Nanobody mutants against a YopX protein domain-containing protein

The target is a YopX protein domain-containing protein, with this sequence: MEFKIWDNANKIMYHNAELIDDDKWNFGRLHHNIHCTTCVTVGKVDKNNNNIFTFDMLEIDGLMFYVDEIIDGVANIRGLNANIVESLANFDSKDIKIIGSYLELE

The starting nanobody, numbered sequentially rather than by an antibody scheme, is: QVQLVESGGGLVRPGGSLRLSCAASGSVSGIVSIGWYRQAPGKQRELVARITSDGRIAYADSVKGRFTISRDNAKNAVYLQMNSLKPEDTAVYYCNALVKGDRLSEYWGQGTQVTVSS

This is the structural model for those sequences.
Amino acid sequence: MEFKIWDNANKIMYHNAELIDDDKWNFGRLHHNIHCTTCVTVGKVDKNNNNIFTFDMLEIDGLMFYVDEIIDGVANIRGLNANIVESLANFDSKDIKIIGSYLELE
Amino acid sequence: QVQLVESGGGLVRPGGSLRLSCAASGSVSGIVSIGWYRQAPGKQRELVARITSDGRIAYADSVKGRFTISRDNAKNAVYLQMNSLKPEDTAVYYCNALVKGDRLSEYWGQGTQVTVSS
């Protein structure tokens, strides 16, 4: 399973975090770090064929969303600064554009 | 850094019109999306309209057909034409920009008051 890990203390997104195999900076140490958030693939790609992860920021038809945590196997998206919740499954990959990560939002 | 300055708010009678402007300055080349939110007293802030850098537009259902968002790329400005105004449109209107540089950043303007009173 592919992972990203956001390190909020250092403001670094570690891509392919499952492959980190350094004595100091391995996946286990990053995943369990209290300043880090692990992002997981949701089983869907965007219009550019990039994997969508939890907490990704998405643009769909002019609206901005972010991917919620997966709860009970369900990947929902929430409107940015809006009271909207939708299932990601309701949208075609060709209509979804990844624009960044909600965790990186300043 | 991006700075957003709203203008064009004011007092208007029901059925009237106003045009809001949002001028963006600073590092504006990274703007991915820009638009308008509003907040009435005691209510949650809500989306009004947004336009992306490639021209995709979204409106809240409550304003479709009455409000029009537009962009002037030469002036780095976004406009909200508000027609057929109703008392329920009374709110502080905020400009919001989503900007992608090394990181994704969100910027808000100071807000401009729109009051629709019979």
């Amino acid at each position: 399973m592919e992972f990203k890990i956001w390190d909020n203390a250092n403001k670094i997104m570690y891509h392919n975090a499952e492959l980190i195999d350094d004595d100091k900076w391995n996946f286990g140490r990053l995943h369990h770090n209290i300043h880090c958030t692990t992002c997981v693939t949701v089983g869907k790609v965007d219009k550019n064929n990039n994997n969508i992860f939890t907490f990704d920021m998405l643009e769909i038809d002019g609206l901005m969303f972010y991917v919620d945590e997966i709860i009970d196997g369900v990947a929902n998206i929430r409107g940015l600064n809006a009271n909207i919740v939708e299932s990601l499954a309701n949208f075609d990959s060709k209509d979804i554009k990844i624009i960044g990560s909600y965790l990186e939002l300043e | 850094q991006v700075q957003l300055v709203e203008s064009g708010g004011g007092l208007v009678r029901p059925g009237g019109s106003l045009r809001l402007s949002c001028a963006a300055s600073g590092s504006v080349s990274g703007i991915v999306s820009i638009g308008w939110y509003r907040q009435a007293p005691g209510k949650q802030r809500e989306l009004v309209a947004r336009i992306t850098s490639d021209g995709r537009i979204a409106y809240a259902d409550s304003v479709k057909g009455r409000f029009t968002i537009s962009r002037d790329n030469a002036k780095n400005a976004v406009y909200l034409q508000m027609n057929s105004l109703k008392p329920e449109d009374t709110a502080v209107y905020y400009c919001n920009a989503l900007v992608k540089g090394d990181r994704l950043s969100e910027y808000w303007g100071q807000g401009t008051q729109v009051t629709v009173s019979s």

All structures and binding outcomes here are predictions from modelled interfaces, not measurements.

The first mutant combines S33I, L104V, S105H and E106D, and it ranks far lower than the starting design, which serves as the reference. In the reference, binder Ser33 rests on target Met64, and binder Leu104 on target Met57 and Leu105. Binder Ser105 and Glu106 hydrogen-bond to target Glu106 and Asn81, respectively. The mutant has no reliable pose, and the loss cannot be assigned to any one mutation.

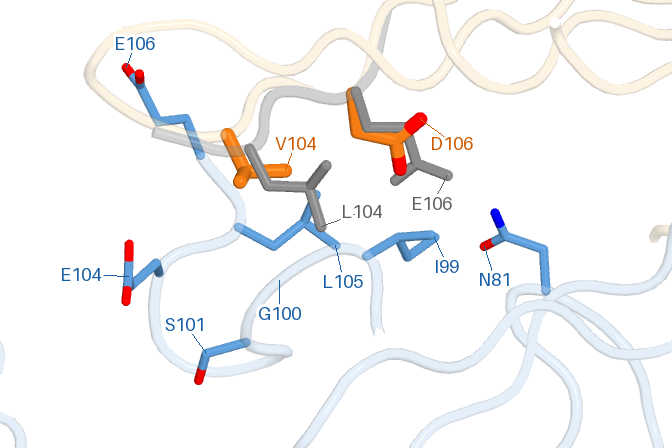
L104V and E106D overlaid on the reference pose near target Asn81, Glu104 and Leu105, with old side chains gray, new ones orange and target residues blue. Dashes in these pictures mark polar contacts in a single prediction; the text follows the consensus of the predictions, so the two can differ.

With D54E and R56K, predicted affinity is higher. Binder Asp54 has no stable contact, whereas the longer Glu54 reaches a salt bridge with target Lys97, despite lying near the like-charged target Glu59. Binder Lys56 gives up the arginine's salt bridges to target Glu59 and Asp61. In CDR3, binder Arg103 and Leu104 shift contacts from target Glu106 to Glu104. The new salt bridge may explain the gain, though neither mutation is tested alone. This mutant becomes the reference.

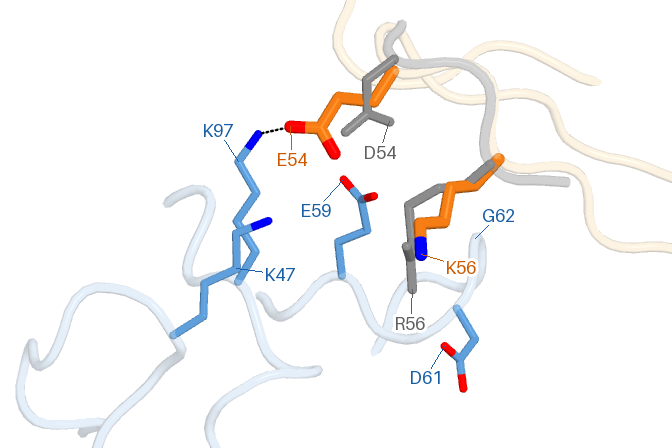
D54E and R56K with target Lys47, Glu59, Asp61, Gly62 and Lys97.

R50Y with S105Y ranks far lower. Binder Arg50 only grazes target Gly62 and Met64, and binder Ser105 only grazes target Leu105. No dependable pose emerges with the tyrosines, perhaps because one or both rings lack room.

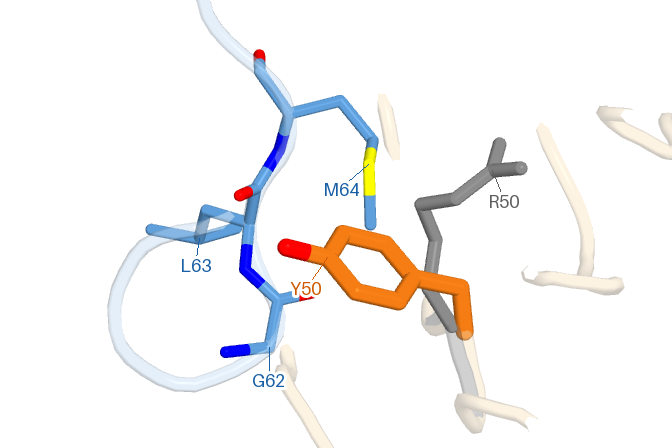
R50Y overlaid on the reference pose beside target Gly62, Leu63 and Met64.

Combining E54D, K56R, L98F and E106V gives much lower predicted affinity. The first two restore the starting residues. Phenylalanine enlarges binder Leu98, which sits against target Met64 and Leu80, and valine cannot make the hydrogen bond from binder Glu106 to target Asn81. The complex is too uncertain to show which matters.

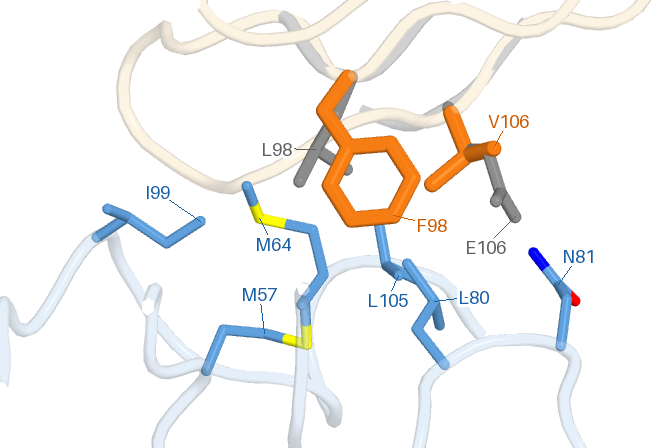
L98F and E106V overlaid on the reference pose near target Met64, Leu80 and Asn81.

The E54L, N96L mutant ranks far below the reference. Leucine cannot replace the salt bridge from binder Glu54 to target Lys97, and binder Asn96 lightly touches the polar target Asn81. Both sites may suit polar side chains better, but the mutant has no credible pose to confirm this.

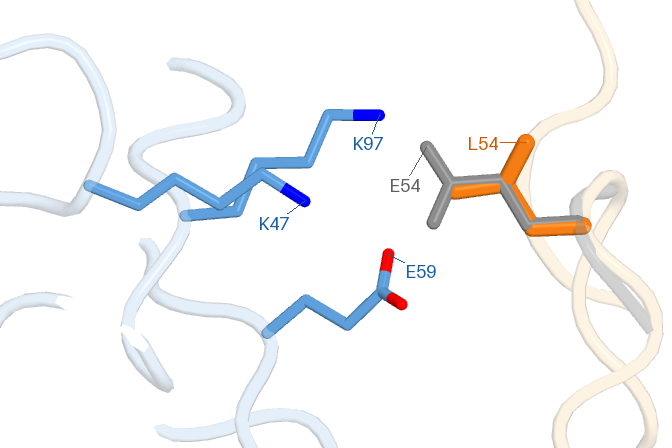
E54L overlaid on the reference pose with target Lys47, Glu59 and Lys97.

V28T leaves the ranking essentially unchanged. This binder CDR1 position makes no lasting target contact as valine or as the similarly shaped threonine, which fits the neutral result. The reference keeps Val28.

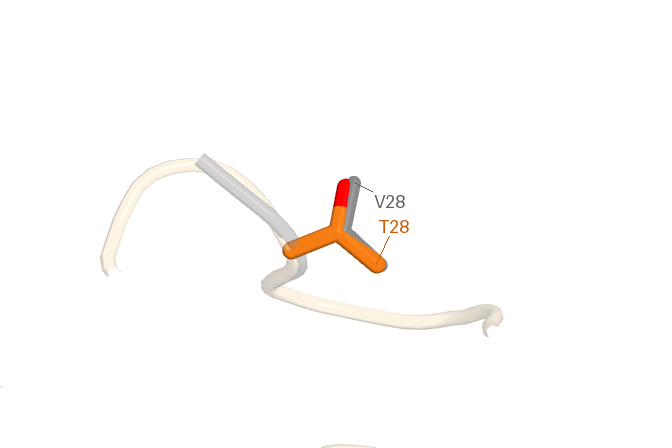
V28T, with no target residue near enough to draw.

For V32I, K56R, A58G and E106V together, predicted affinity is far lower. In the reference, binder Val32 lies against target Ile99 and binder Ala58 against target Leu63. The mutations enlarge the first side chain, remove the second, restore binder Arg56 and take away binder Glu106's hydrogen bond to target Asn81. With no trustworthy pose, their effects cannot be separated.

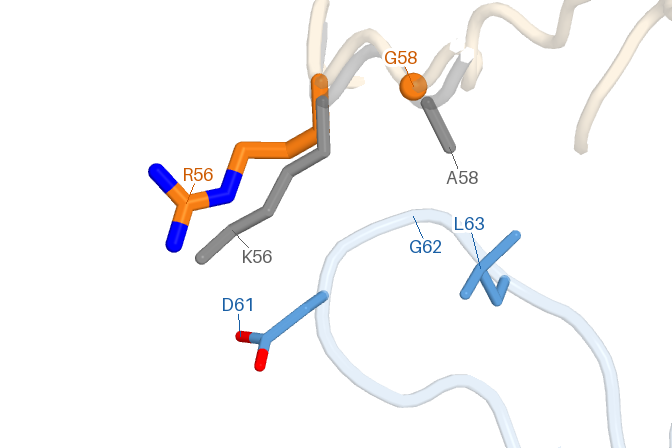
K56R and A58G overlaid on the reference pose near target Asp61, Gly62 and Leu63.

R50S with L98M ranks lower. Binder Ser50 gains a hydrogen bond to the backbone of target Gly62, but binder Met98 contacts target Leu105 instead of Met64 and Leu80. Binder Leu104 also loses its hold on target Glu104 and returns to a backbone pairing with target Glu106. The lost packing may outweigh the new hydrogen bond.

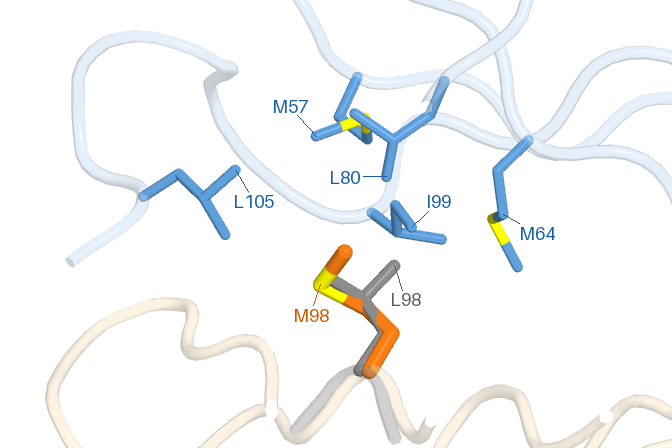
L98M among target Met57, Met64, Leu80, Ile99 and Leu105.

S105L alone makes predicted affinity much lower. Binder Ser105 has only slight contact with target Leu105, yet leucine in its place leaves no reliable pose. The position probably has little room, which would also fit the earlier mutants carrying histidine or tyrosine there.

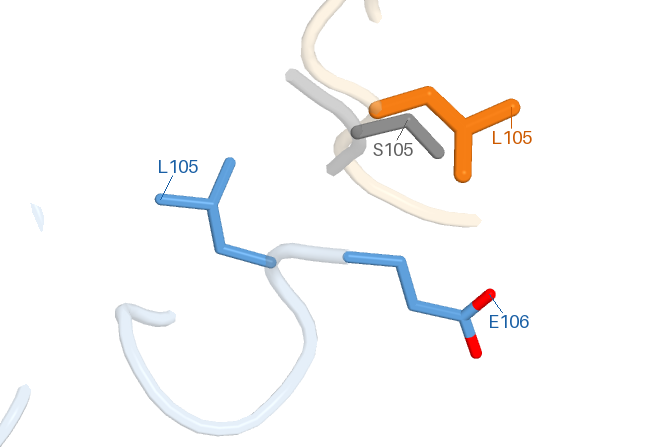
Binder mutation S105L beside target Leu105 and Glu106.

The R103Q mutant ranks far lower. Binder Arg103 lies against target Glu104 and hydrogen-bonds to its backbone, while the glutamine mutant cannot be placed with confidence. Arginine's reach and positive charge plausibly suit the target's acidic C-terminal end.

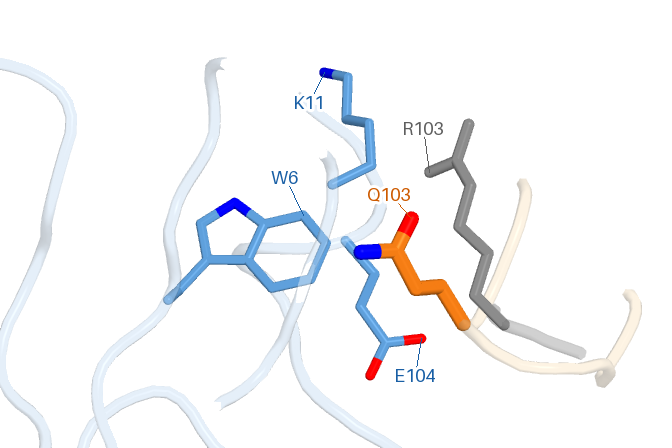
R103Q overlaid on the reference pose with target Trp6, Lys11 and Glu104.

Pairing V32I with R103A also ranks far below the reference. Isoleucine adds bulk where binder Val32 meets target Ile99, and alanine removes most of the side chain that binder Arg103 lays on target Glu104. The pose is unresolved. Given R103Q, losing the arginine could be enough, so the effect of V32I remains unknown.

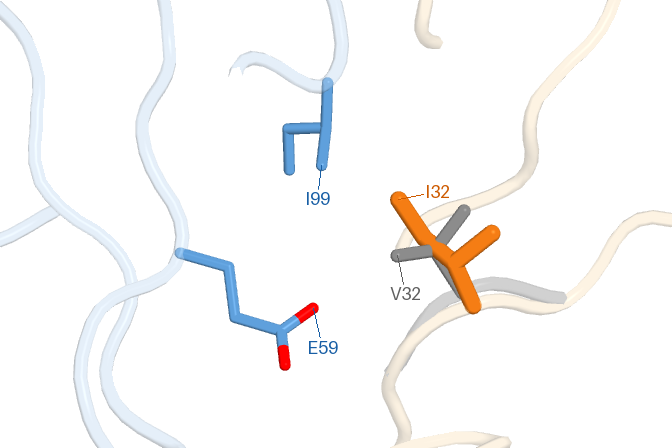
V32I overlaid on the reference pose near target Glu59 and Ile99.

Predicted affinity is far lower with L104R. Binder Leu104 nestles against target Met57, Glu104 and Leu105, with a backbone hydrogen bond to target Glu104. Arginine yields no dependable pose, probably because a long, charged side chain fits this largely hydrophobic patch poorly.

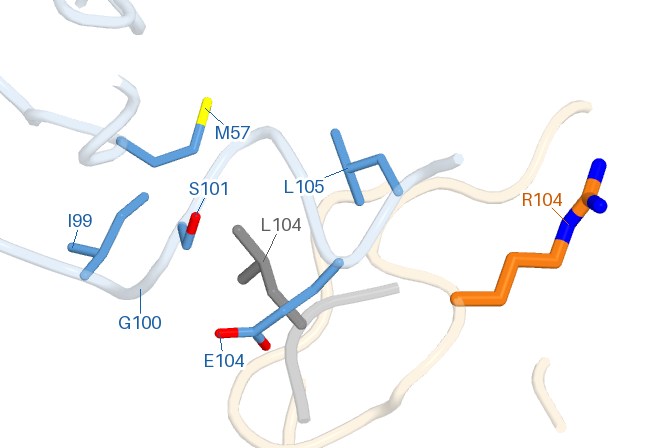
L104R overlaid on the reference pose near target Met57, Ile99, Glu104 and Leu105.

E54W ranks much lower. Binder Glu54 pairs with target Lys97, and tryptophan removes that charge while putting a large ring among charged side chains. No convincing pose results. The starting Asp54 is tolerated without the salt bridge, so bulk or hydrophobicity likely contributes, as it may for Leu54.

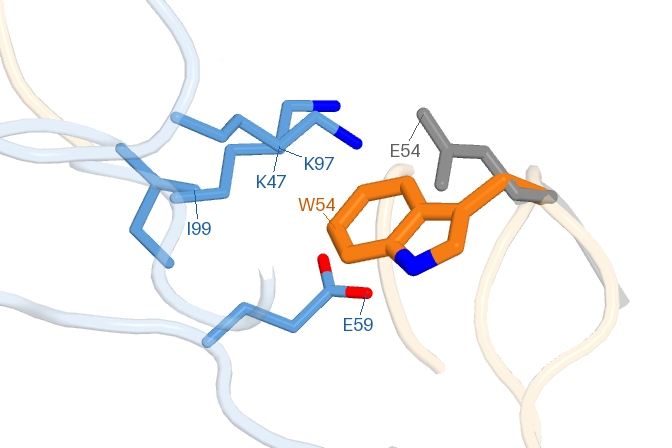
E54W overlaid on the reference pose with target Lys47, Glu59, Lys97 and Ile99.

The mutant with L98D and R103K has far lower predicted affinity. Aspartate brings a charge to the spot where binder Leu98 meets hydrophobic target Met64 and Leu80. Lysine keeps the charge of binder Arg103 but lacks its broad hydrogen-bonding tip beside target Glu104. Either could explain why no reliable pose is found.

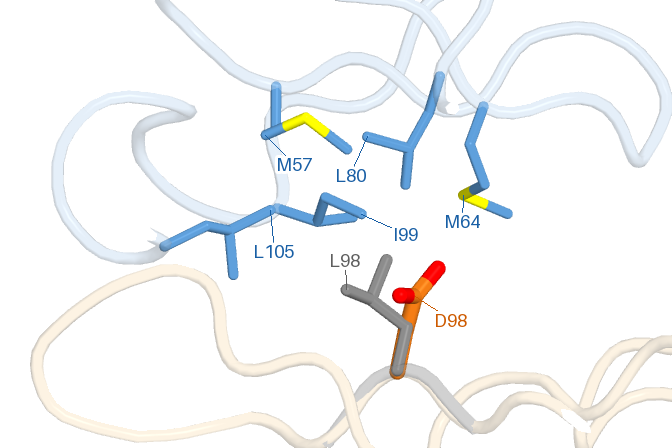
L98D overlaid on the reference pose among target Met57, Met64, Leu80 and Leu105.

I57A ranks higher. This binder CDR2 residue only brushes target Asp61, both as isoleucine and as alanine, so the contacts do not explain the gain. The mutant becomes the reference.

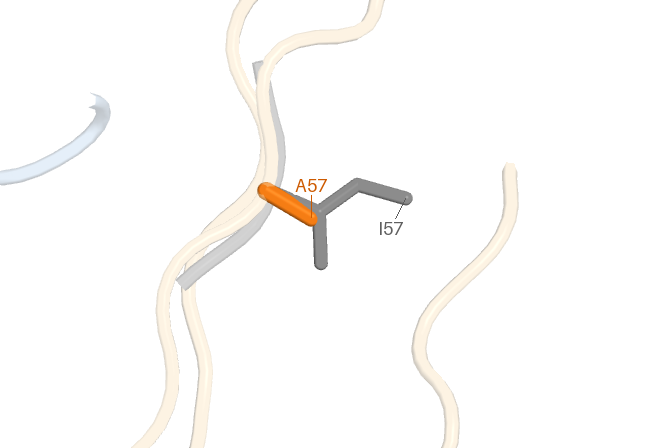
I57A, with no target residue near enough to draw.

Adding G30S, S53D, V99T and S105A raises predicted affinity. Binder positions 30, 53 and 99 have no stable target contact before or after, and binder Ala105 grazes target Leu105 as the serine did. Elsewhere, binder Lys56 gains a salt bridge to target Glu59. The benefit may be indirect, through loop shape, and no single mutation can be credited. All four are kept.

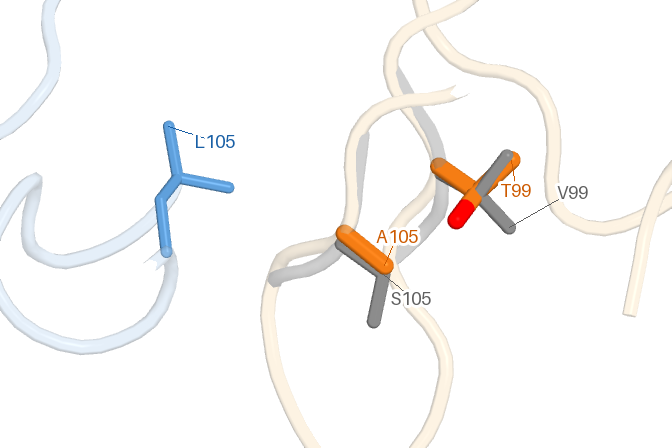
S105A and V99T, with target Leu105.

That mutant is the best design overall, carrying G30S, S53D, D54E, R56K, I57A, V99T and S105A. It ranks far higher than the start, although its predicted interface is only moderately confident. Its sequence is: QVQLVESGGGLVRPGGSLRLSCAASGSVSSIVSIGWYRQAPGKQRELVARITDEGKAAYADSVKGRFTISRDNAKNAVYLQMNSLKPEDTAVYYCNALTKGDRLAEYWGQGTQVTVSS

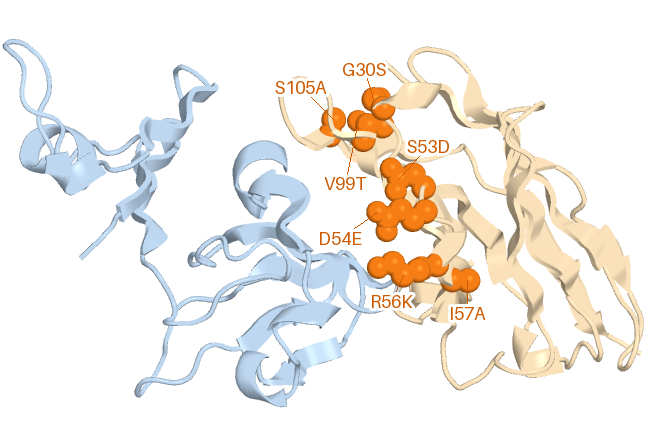
The final complex, with the target pale blue, the binder pale orange and side chains that differ from the start as orange spheres.

Against this target, the predictions favor leucines in CDR3 covering a hydrophobic patch. Binder Leu98 sits on target Met64, Leu80 and Leu105, while binder Leu104 covers target Met57 and the C-terminal stretch, with a backbone hydrogen bond to target Glu104. Beside them, binder Arg103 rests on target Lys11 and Glu104, and binder Lys100 forms a salt bridge with that glutamate. Binder Tyr37, Glu106 and Trp108 gather around target Asn81, with Tyr37 hydrogen-bonding to the backbone of target Leu80.

In CDR2, the predictions favor complementary charges, with binder Glu54 facing target Lys97 and binder Lys56 facing target Glu59. Alanine is preferred to isoleucine at binder position 57, and position 105 does best with a small side chain such as serine or alanine.

The clearest changes to avoid, each ranking far lower on its own, are tryptophan at binder position 54, glutamine at 103, arginine at 104 and leucine at 105. Replacing binder Arg50, Leu98 or Glu106 also looks unfavorable, but that evidence comes only from combined mutations.